# A minibinder against tRNA (guanine-N(7)-)-methyltransferase

The starting design is a 73-residue, four-helix minibinder that lays its first two helices against tRNA (guanine-N(7)-)-methyltransferase from Escherichia coli. All structures and binding effects here are computed rather than measured, and may be mistaken.

Target: MKNDVISPEFDENGRPLRRIRSFVRRQGRLTKGQEHALENYWPVMGVEFSEDMLDFPALFGREAPVTLEIGFGMGASLVAMAKDRPEQDFLGIEVHSPGVGACLASAHEEGLSNLRVMCHDAVEVLHKMIPDNSLRMVQLFFPDPWHKARHNKRRIVQVPFAELVKSKLQLGGVFHMATDWEPYAEHMLEVMSSIDGYKNLSESNDYVPRPASRPVTKFEQRGHRLGHGVWDLMFERVK

Starting binder: MSDEDRFVLGLLAILDLFREKGNPTLYRRFRFLANSGDPEAEAFLREMAEYVIILDDEEFVEKFEEAYDERFR

Structure prediction before any mutation:
Amino acid sequence: MKNDVISPEFDENGRPLRRIRSFVRRQGRLTKGQEHALENYWPVMGVEFSEDMLDFPALFGREAPVTLEIGFGMGASLVAMAKDRPEQDFLGIEVHSPGVGACLASAHEEGLSNLRVMCHDAVEVLHKMIPDNSLRMVQLFFPDPWHKARHNKRRIVQVPFAELVKSKLQLGGVFHMATDWEPYAEHMLEVMSSIDGYKNLSESNDYVPRPASRPVTKFEQRGHRLGHGVWDLMFERVK
Amino acid sequence: MSDEDRFVLGLLAILDLFREKGNPTLYRRFRFLANSGDPEAEAFLREMAEYVIILDDEEFVEKFEEAYDERFR
Repeated sequence: MKNDVISPEFDENGRPLRRIRSFVRRQGRLTKGQEHALENYWPVMGVEFSEDMLDFPALFGREAPVTLEIGFGMGASLVAMAKDRPEQDFLGIEVHSPGVGACLASAHEEGLSNLRVMCHDAVEVLHKMIPDNSLRMVQLFFPDPWHKARHNKRRIVQVPFAELVKSKLQLGGVFHMATDWEPYAEHMLEVMSSIDGYKNLSESNDYVPRPASRPVTKFEQRGHRLGHGVWDLMFERVK
Repeated sequence: MSDEDRFVLGLLAILDLFREKGNPTLYRRFRFLANSGDPEAEAFLREMAEYVIILDDEEFVEKFEEAYDERFR
């Protein structure tokens, strides 16, 4: 039951008692730290989009398993994983420059040499730049859920996308997804279960417990007691 | 209900609202603040969790963006 705390600024129906100034609906804005990182750390860790397939050993300077994270946001998970697994290589793709800037700043602070980032559309990168059978893991954490039915087609996890990801995974490679919205988790499960050549790694044929490789988020931890859930899905490429 | 539970329910309401708006910037900013552990982010979110209960959806979004820009430019 909602407490009836009424600010002097609003009535009990939520109507404002005074005008709240509308800010310009801003496109993503860089902090000075993010701008600095894009100017100074992108030349070291950034990868420009091209229509040429990547050569991961050349890119990273060694042969190692490669994990791709799509939509890494501010990069907390990606940086943590790269730090915890210095023997593996990590590529992140994000469309929002502020997120890329934050990730670069964090990776630089941690002294990482096994992380590269792209600021580009992930589907184009997958098509044009990721070699077939090249990835140990693909991670898609907390993708935009597109909650309303009229927006469901905007959900990134659809059969064509999941097939594309499969083609880029090595045999035995894993597609790991996480969402905090149960209807999207059910959608992910339905899509992935429909595709030949993916094996669900869940013993109950649905979801897995959070793997140690995905750091628990503060929000996830805080909400758990109140029934806020996160669903992890792991599917292995077997063909 | 404890004060902490009320706060967390406010956070969940903000999450639901920002998912509905479909604006990746709002959703990502919220998730960043909620996971940062920074005391200024924590104080900001506690204030916003009270506003999400009181304001209608559009008024809350405007309040959130204004307060975010003021504190975290």

Binder residues L11, L12, L15, F30 and A34 surround the target's F219. Nearby, the binder's E4 and E42 pair with target R222, and its D5 with target R225. Each trial makes one or two swaps in the running best binder.

## Around the target's F219 and D180

What happens with R31Q and I54L? Binder R31 rests against target F142 and forms a salt bridge with D180, while binder I54, in helix 3, has no lasting target contact. The variant underperforms the start in silico and cannot be placed reliably on the target. Neutral glutamine cannot keep the salt bridge, a plausible cause, though I54L may contribute.

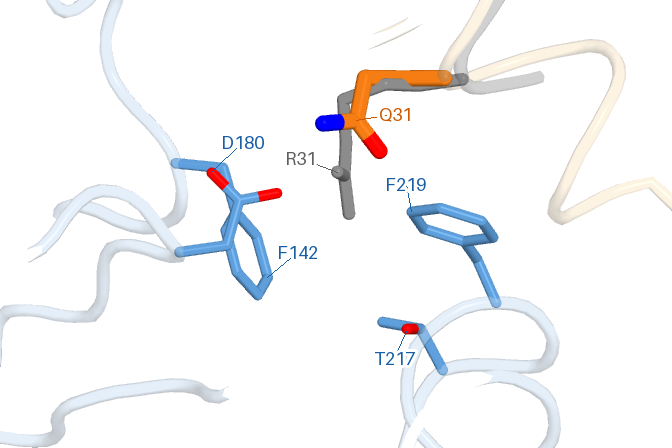
R31Q beside target F142, D180 and F219, with the old side chain gray, the new one orange and target residues blue. In every panel, a dashed line is a polar contact in that particular model; a bond that most other predictions lack is treated as absent in the text.

How do N35K and E42Y fare? Binder N35 hydrogen-bonds to the backbone of target K218 and F219, and E42 pairs with target R222. The predicted effect is strongly negative, and no dependable pose emerges. Lysine is probably too long to copy asparagine's bonds, and tyrosine lacks the charge that complements arginine.

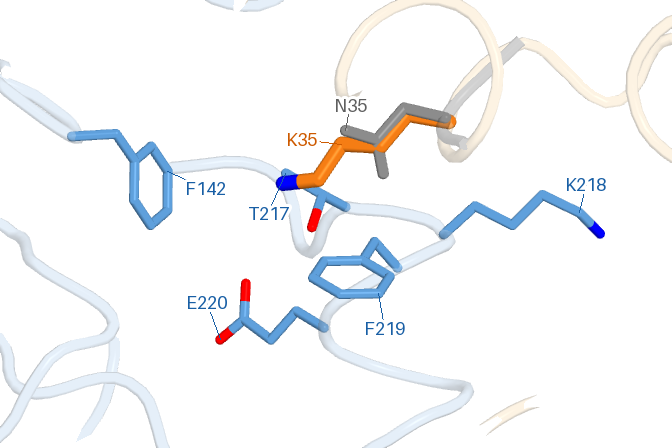
N35K near target K218 and F219, with the variant laid onto the earlier pose.

What follows from L11R and R29D? Binder L11 touches target F219, whereas binder R29 has no regular partner. The modelled interface deteriorates sharply, leaving the binder's position uncertain. A charged arginine may fit poorly in the hydrophobic cluster around F219, but the two swaps cannot be separated.

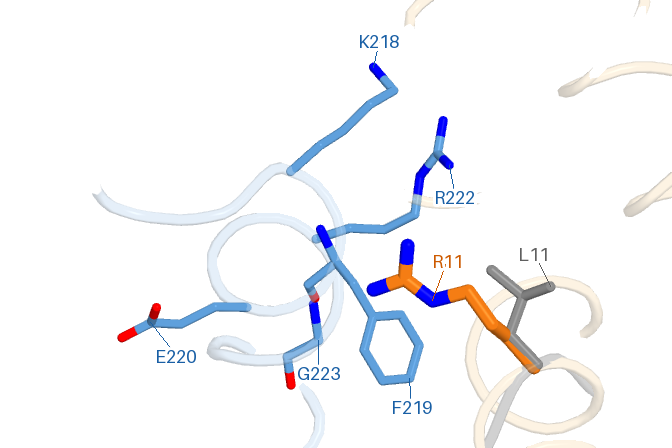
L11R near target F219 and R222, with the variant superimposed on the earlier pose.

What do two new acids, L9E and N35D, do? Binder L9 lies against target L226, and N35 holds the target backbone. The pair is predicted to be deleterious, with no clear docking arrangement. Aspartate has asparagine's size but cannot donate a side-chain hydrogen bond, and glutamate is a poor partner for leucine, so either could be responsible.

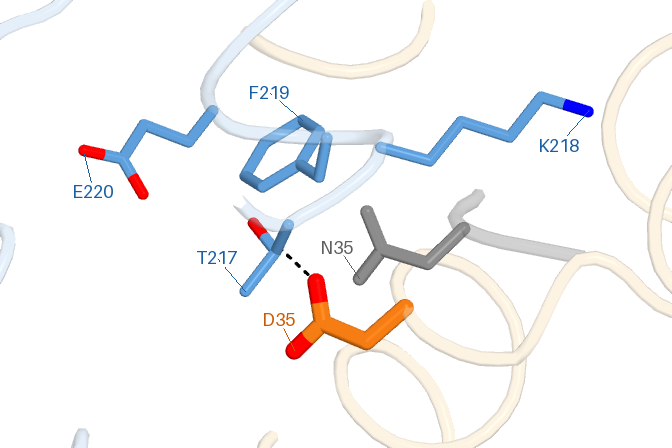
N35D beside target T217, K218, F219 and E220.

Suppose two binder arginines go, through R29Q and R31A: what then? Only R31 has consistent contacts, with target F142 and D180. The change is expected to reduce affinity greatly, and the pose is unresolved. As with glutamine at 31, the missing charge is a likely factor, and alanine also offers less packing surface. The start remains the running best.

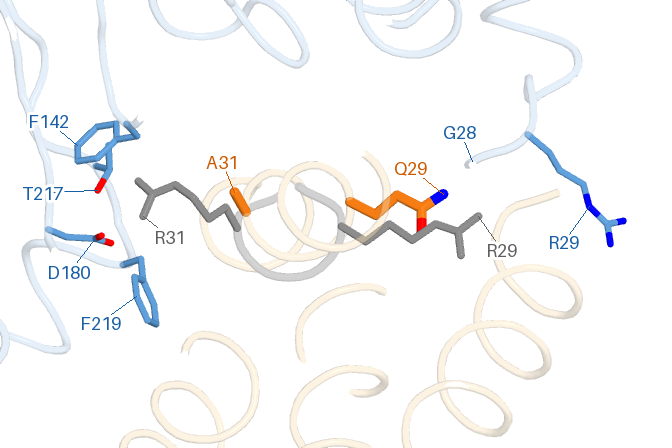
R31A and R29Q with target G28, R29, F142 and D180.

## The rim near the target's R26 and D144

Does E59W make a difference? Binder E59 sits in helix 4 without a stable target contact. The swap is predicted to be neutral and is not kept. The pose shifts, but tryptophan finds no lasting partner either, which may be why little changes.

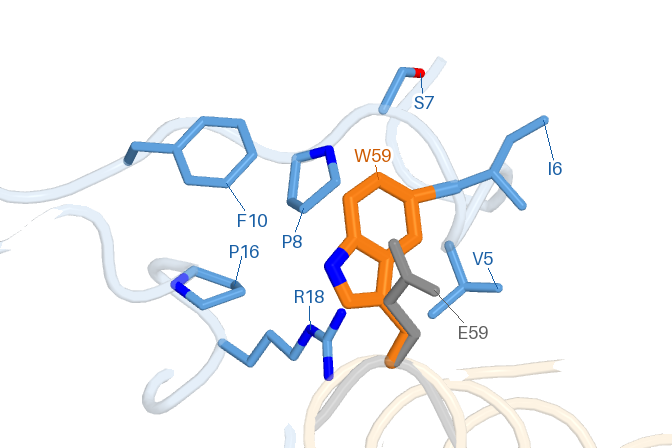
E59W with target I6, P8 and F10, the old binder laid onto the new pose.

What is the effect of R29E with L55S? Neither binder R29, in helix 2, nor L55, in a loop, steadily engages the target. This variant outperforms the start in silico and becomes the running best. The pose shifts: E29 grazes target R26, G28 and H96, binder T25 settles against target R26, and S55 has no steady partner. An acid may suit this arginine-bearing stretch of the target, although neither swap is tested alone. The earlier acid here, R29D, came with L11R, which could have masked any benefit.

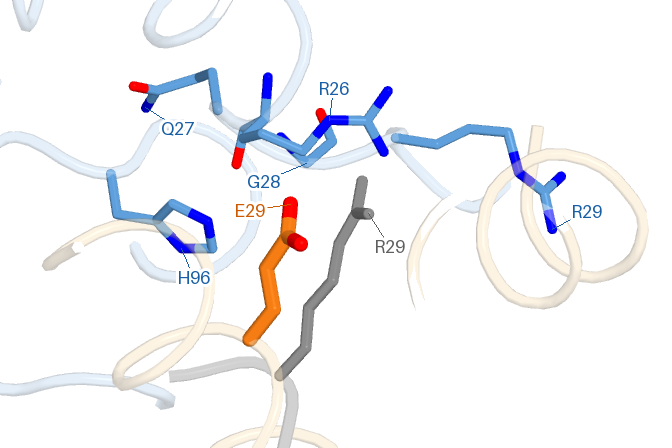
R29E near target R26, Q27, G28, R29 and H96.

How does this design respond to E29A and R31F? Binder E29 has those light contacts, and R31 still meets target F142 and D180. The predicted effect is negative. A29 loses touch with the target, and F31 leans on target F219 instead of the arginine's partners. An aromatic contact seems not to replace the salt bridge, in keeping with both earlier swaps at 31, though losing E29 may also count.

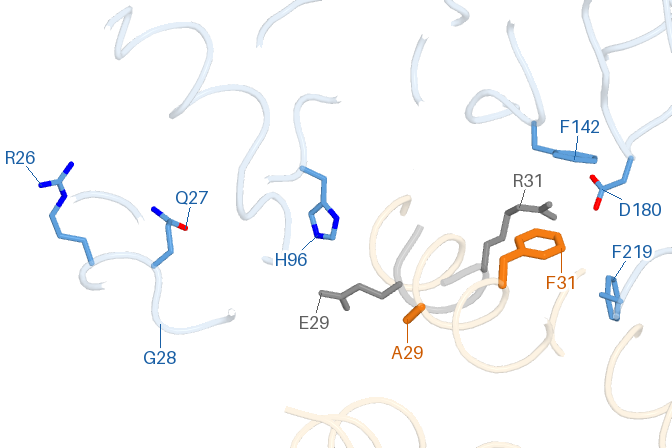
R31F and E29A with target R26, H96, F142, D180 and F219.

What about P24I alone? In the running best, P24 in helix 2 sits against target D144 and W146. The modelled interface improves, and I24 is carried forward. Isoleucine keeps both contacts and adds target P145, suggesting that a larger hydrophobic side chain covers this loop more fully. The gain comes even though binder R19 loses its salt bridge to target D180 and binder R73 its packing against target R29.

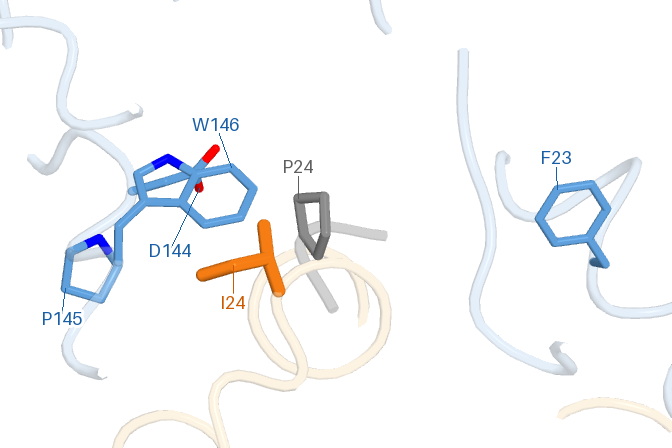
P24I beside target F23, D144, P145 and W146.

## The target's K218 to R222 stretch and the helices around it

Where do E29R and E42M lead? Binder E29 now brushes target R26 and Q27, while E42 pairs with target R222. The variant underperforms the running best by a wide margin in silico. The binder's new R29 has no steady contact, and M42 only skims R222, which also loses binder E4 and F7. Binder R19 regains target D180, binder A34 gains a backbone hydrogen bond to R222, and binder R46 no longer sits near that like charge. These apparently cannot offset the lost contacts around R222, the positive charge restored at 29, or both.

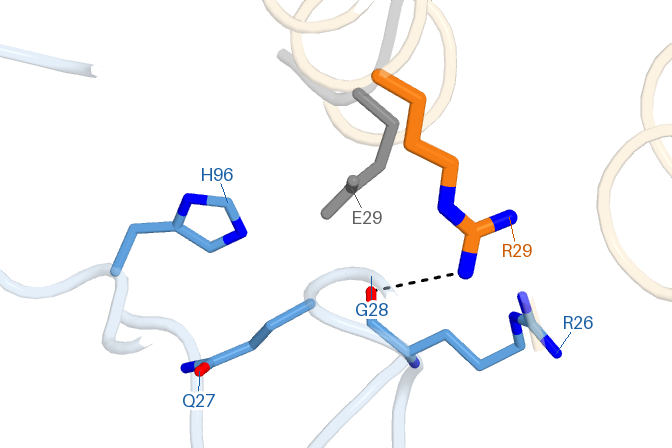
E29R near target R26, Q27, G28 and H96.

How are the conservative swaps N35T and E66D received? Binder N35 bonds to the backbone of target K218 and F219, and E66, in helix 4, has no regular contact. Together they are predicted to be highly deleterious, and no trustworthy pose results. Threonine is polar but short and branched. With lysine and aspartate also in losing variants, asparagine's reach and bonding pattern appear to matter, though each of those trials includes a second swap.

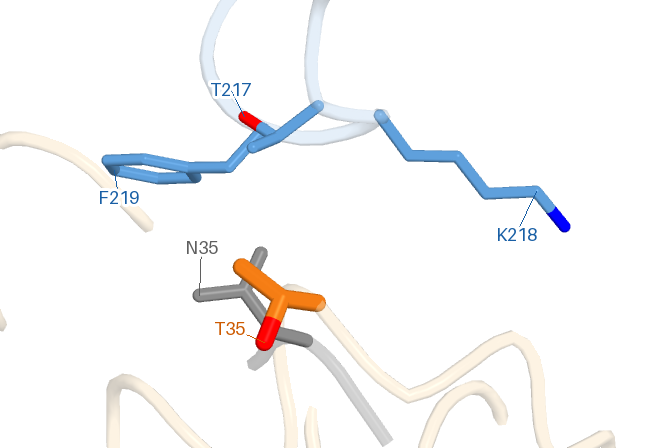
N35T beside target T217, K218 and F219.

What comes of E29Y and F30Q? Binder E29 lightly touches target R26 and Q27, and its neighbour F30 presses against target F219. These swaps are expected to reduce affinity substantially. The binder has no well-defined placement, so the reason is conjecture: glutamine removes an aromatic partner for F219, while tyrosine removes an acid near target R26.

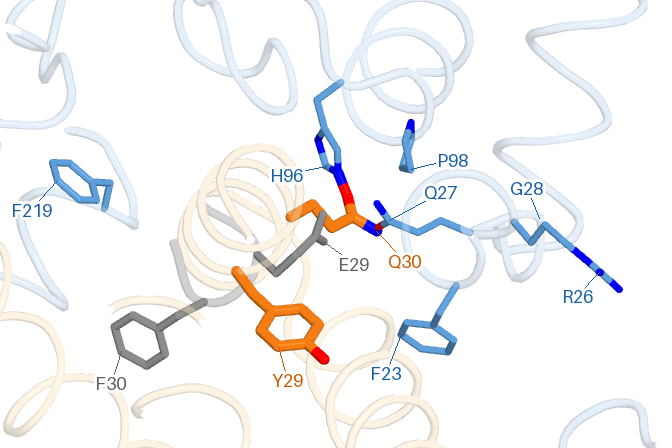
E29Y and F30Q with target R26, Q27, H96 and F219.

What happens when A34I accompanies E65M? Binder A34 abuts target F219, and E65, in helix 4, just reaches target R26. The modelled interface deteriorates markedly. I34 still touches F219, but binder F30 no longer does, and N35 loses its bond to target K218. New contacts do form: M65 with target R19 and F23, binder T25 with target F23 and V24, and binder D5 with target L226. Extra bulk at 34 may crowd its neighbours off the target, at a cost that peripheral contacts do not repay.

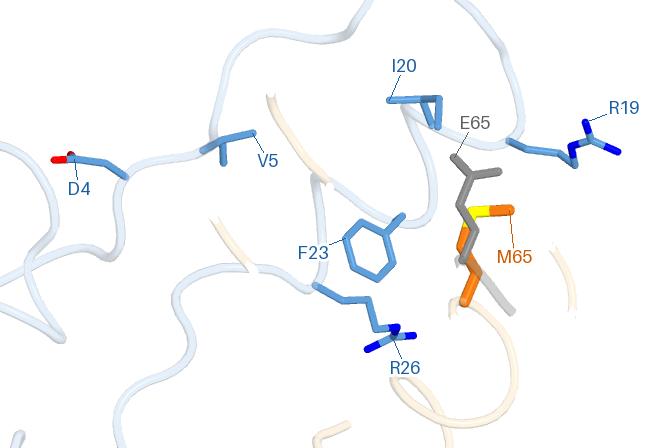
E65M near target R19, F23 and R26.

How do E4D and F7H affect helix 1's hold on the target? Binder E4 forms a salt bridge with target R222, and F7 lies against the same arginine. The predicted effect is large and negative. Neither new residue keeps a steady contact, although binder D5 gains target L226 and binder R46 is no longer close to R222. Aspartate may be too short for the bridge, and histidine's smaller, more polar ring may support arginine less well.

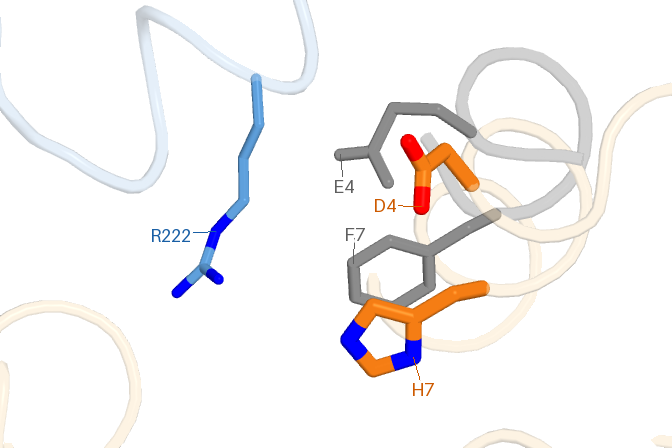
F7H and E4D beside target R222.

What results from L15T and L26Y? Binder L15 contacts target F219, while L26, in helix 2, has no consistent partner. The variant underperforms in silico. T15 scarcely reaches F219, and Y26 makes no lasting contact. Binder R31 trades target F142 for F219 and E4 loses its bridge to target R222, although E29 gains packing with target Q27 and a hydrogen bond to H96. A smaller, polar residue at 15 probably leaves F219 less well enclosed.

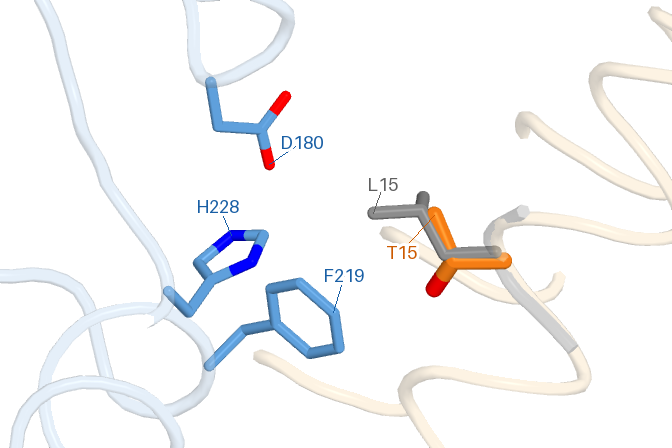
L15T with target D180, F219 and H228.

What do A43L and D57P bring? Neither binder A43, in helix 3, nor D57, in helix 4, has a stable target contact. The pair is predicted to be beneficial, and both swaps are kept. Neither new residue engages the target, so contacts do not explain the gain. Leucine might fill out the binder's core and proline might stiffen the start of helix 4, but both ideas are speculative.

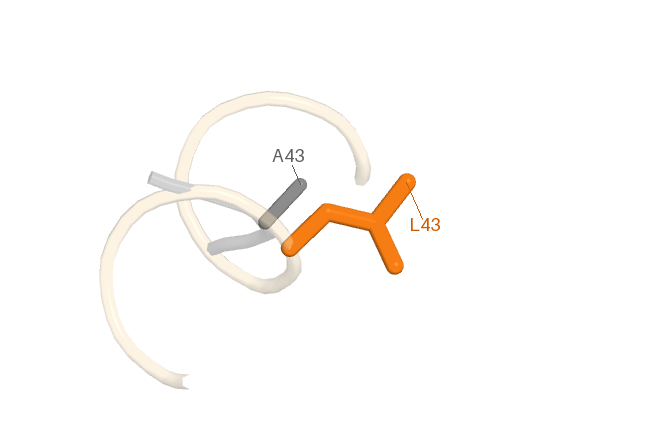
A43L, with no target residue close enough to be drawn.

## The interface as a whole

The overall best design carries P24I, R29E, A43L, L55S and D57P, and it far outperforms the start in silico.

Its sequence: MSDEDRFVLGLLAILDLFREKGNITLYREFRFLANSGDPEAELFLREMAEYVIISDPEEFVEKFEEAYDERFR

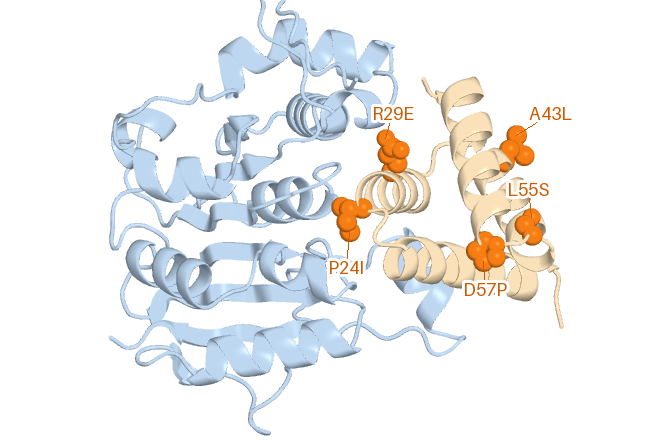
The final complex, with the target pale blue, the binder pale orange and side chains that differ from the start as orange spheres.

The predictions favor a close hydrophobic fit around target F219, supplied by binder L12, L15, F30 and a small A34, with N35 bonding to the adjacent target backbone. Target R222 is best served by glutamates at binder positions 4 and 42 and phenylalanine at 7, and target F142 and D180 by arginine at 31. At the rim, the models favor isoleucine at 24 against the target's D144 to W146 loop. They also appear to favor glutamate at 29, which in the final design hydrogen-bonds to the backbone of target Q27.

The changes to avoid, by these predictions, are polar replacements or extra bulk in the cluster around F219, shorter or uncharged substitutes for the acids at R222, and loss of binder R31 or N35. Among the retained swaps only P24I is tested alone, so the other preferences are inferred from paired swaps and modelled contacts.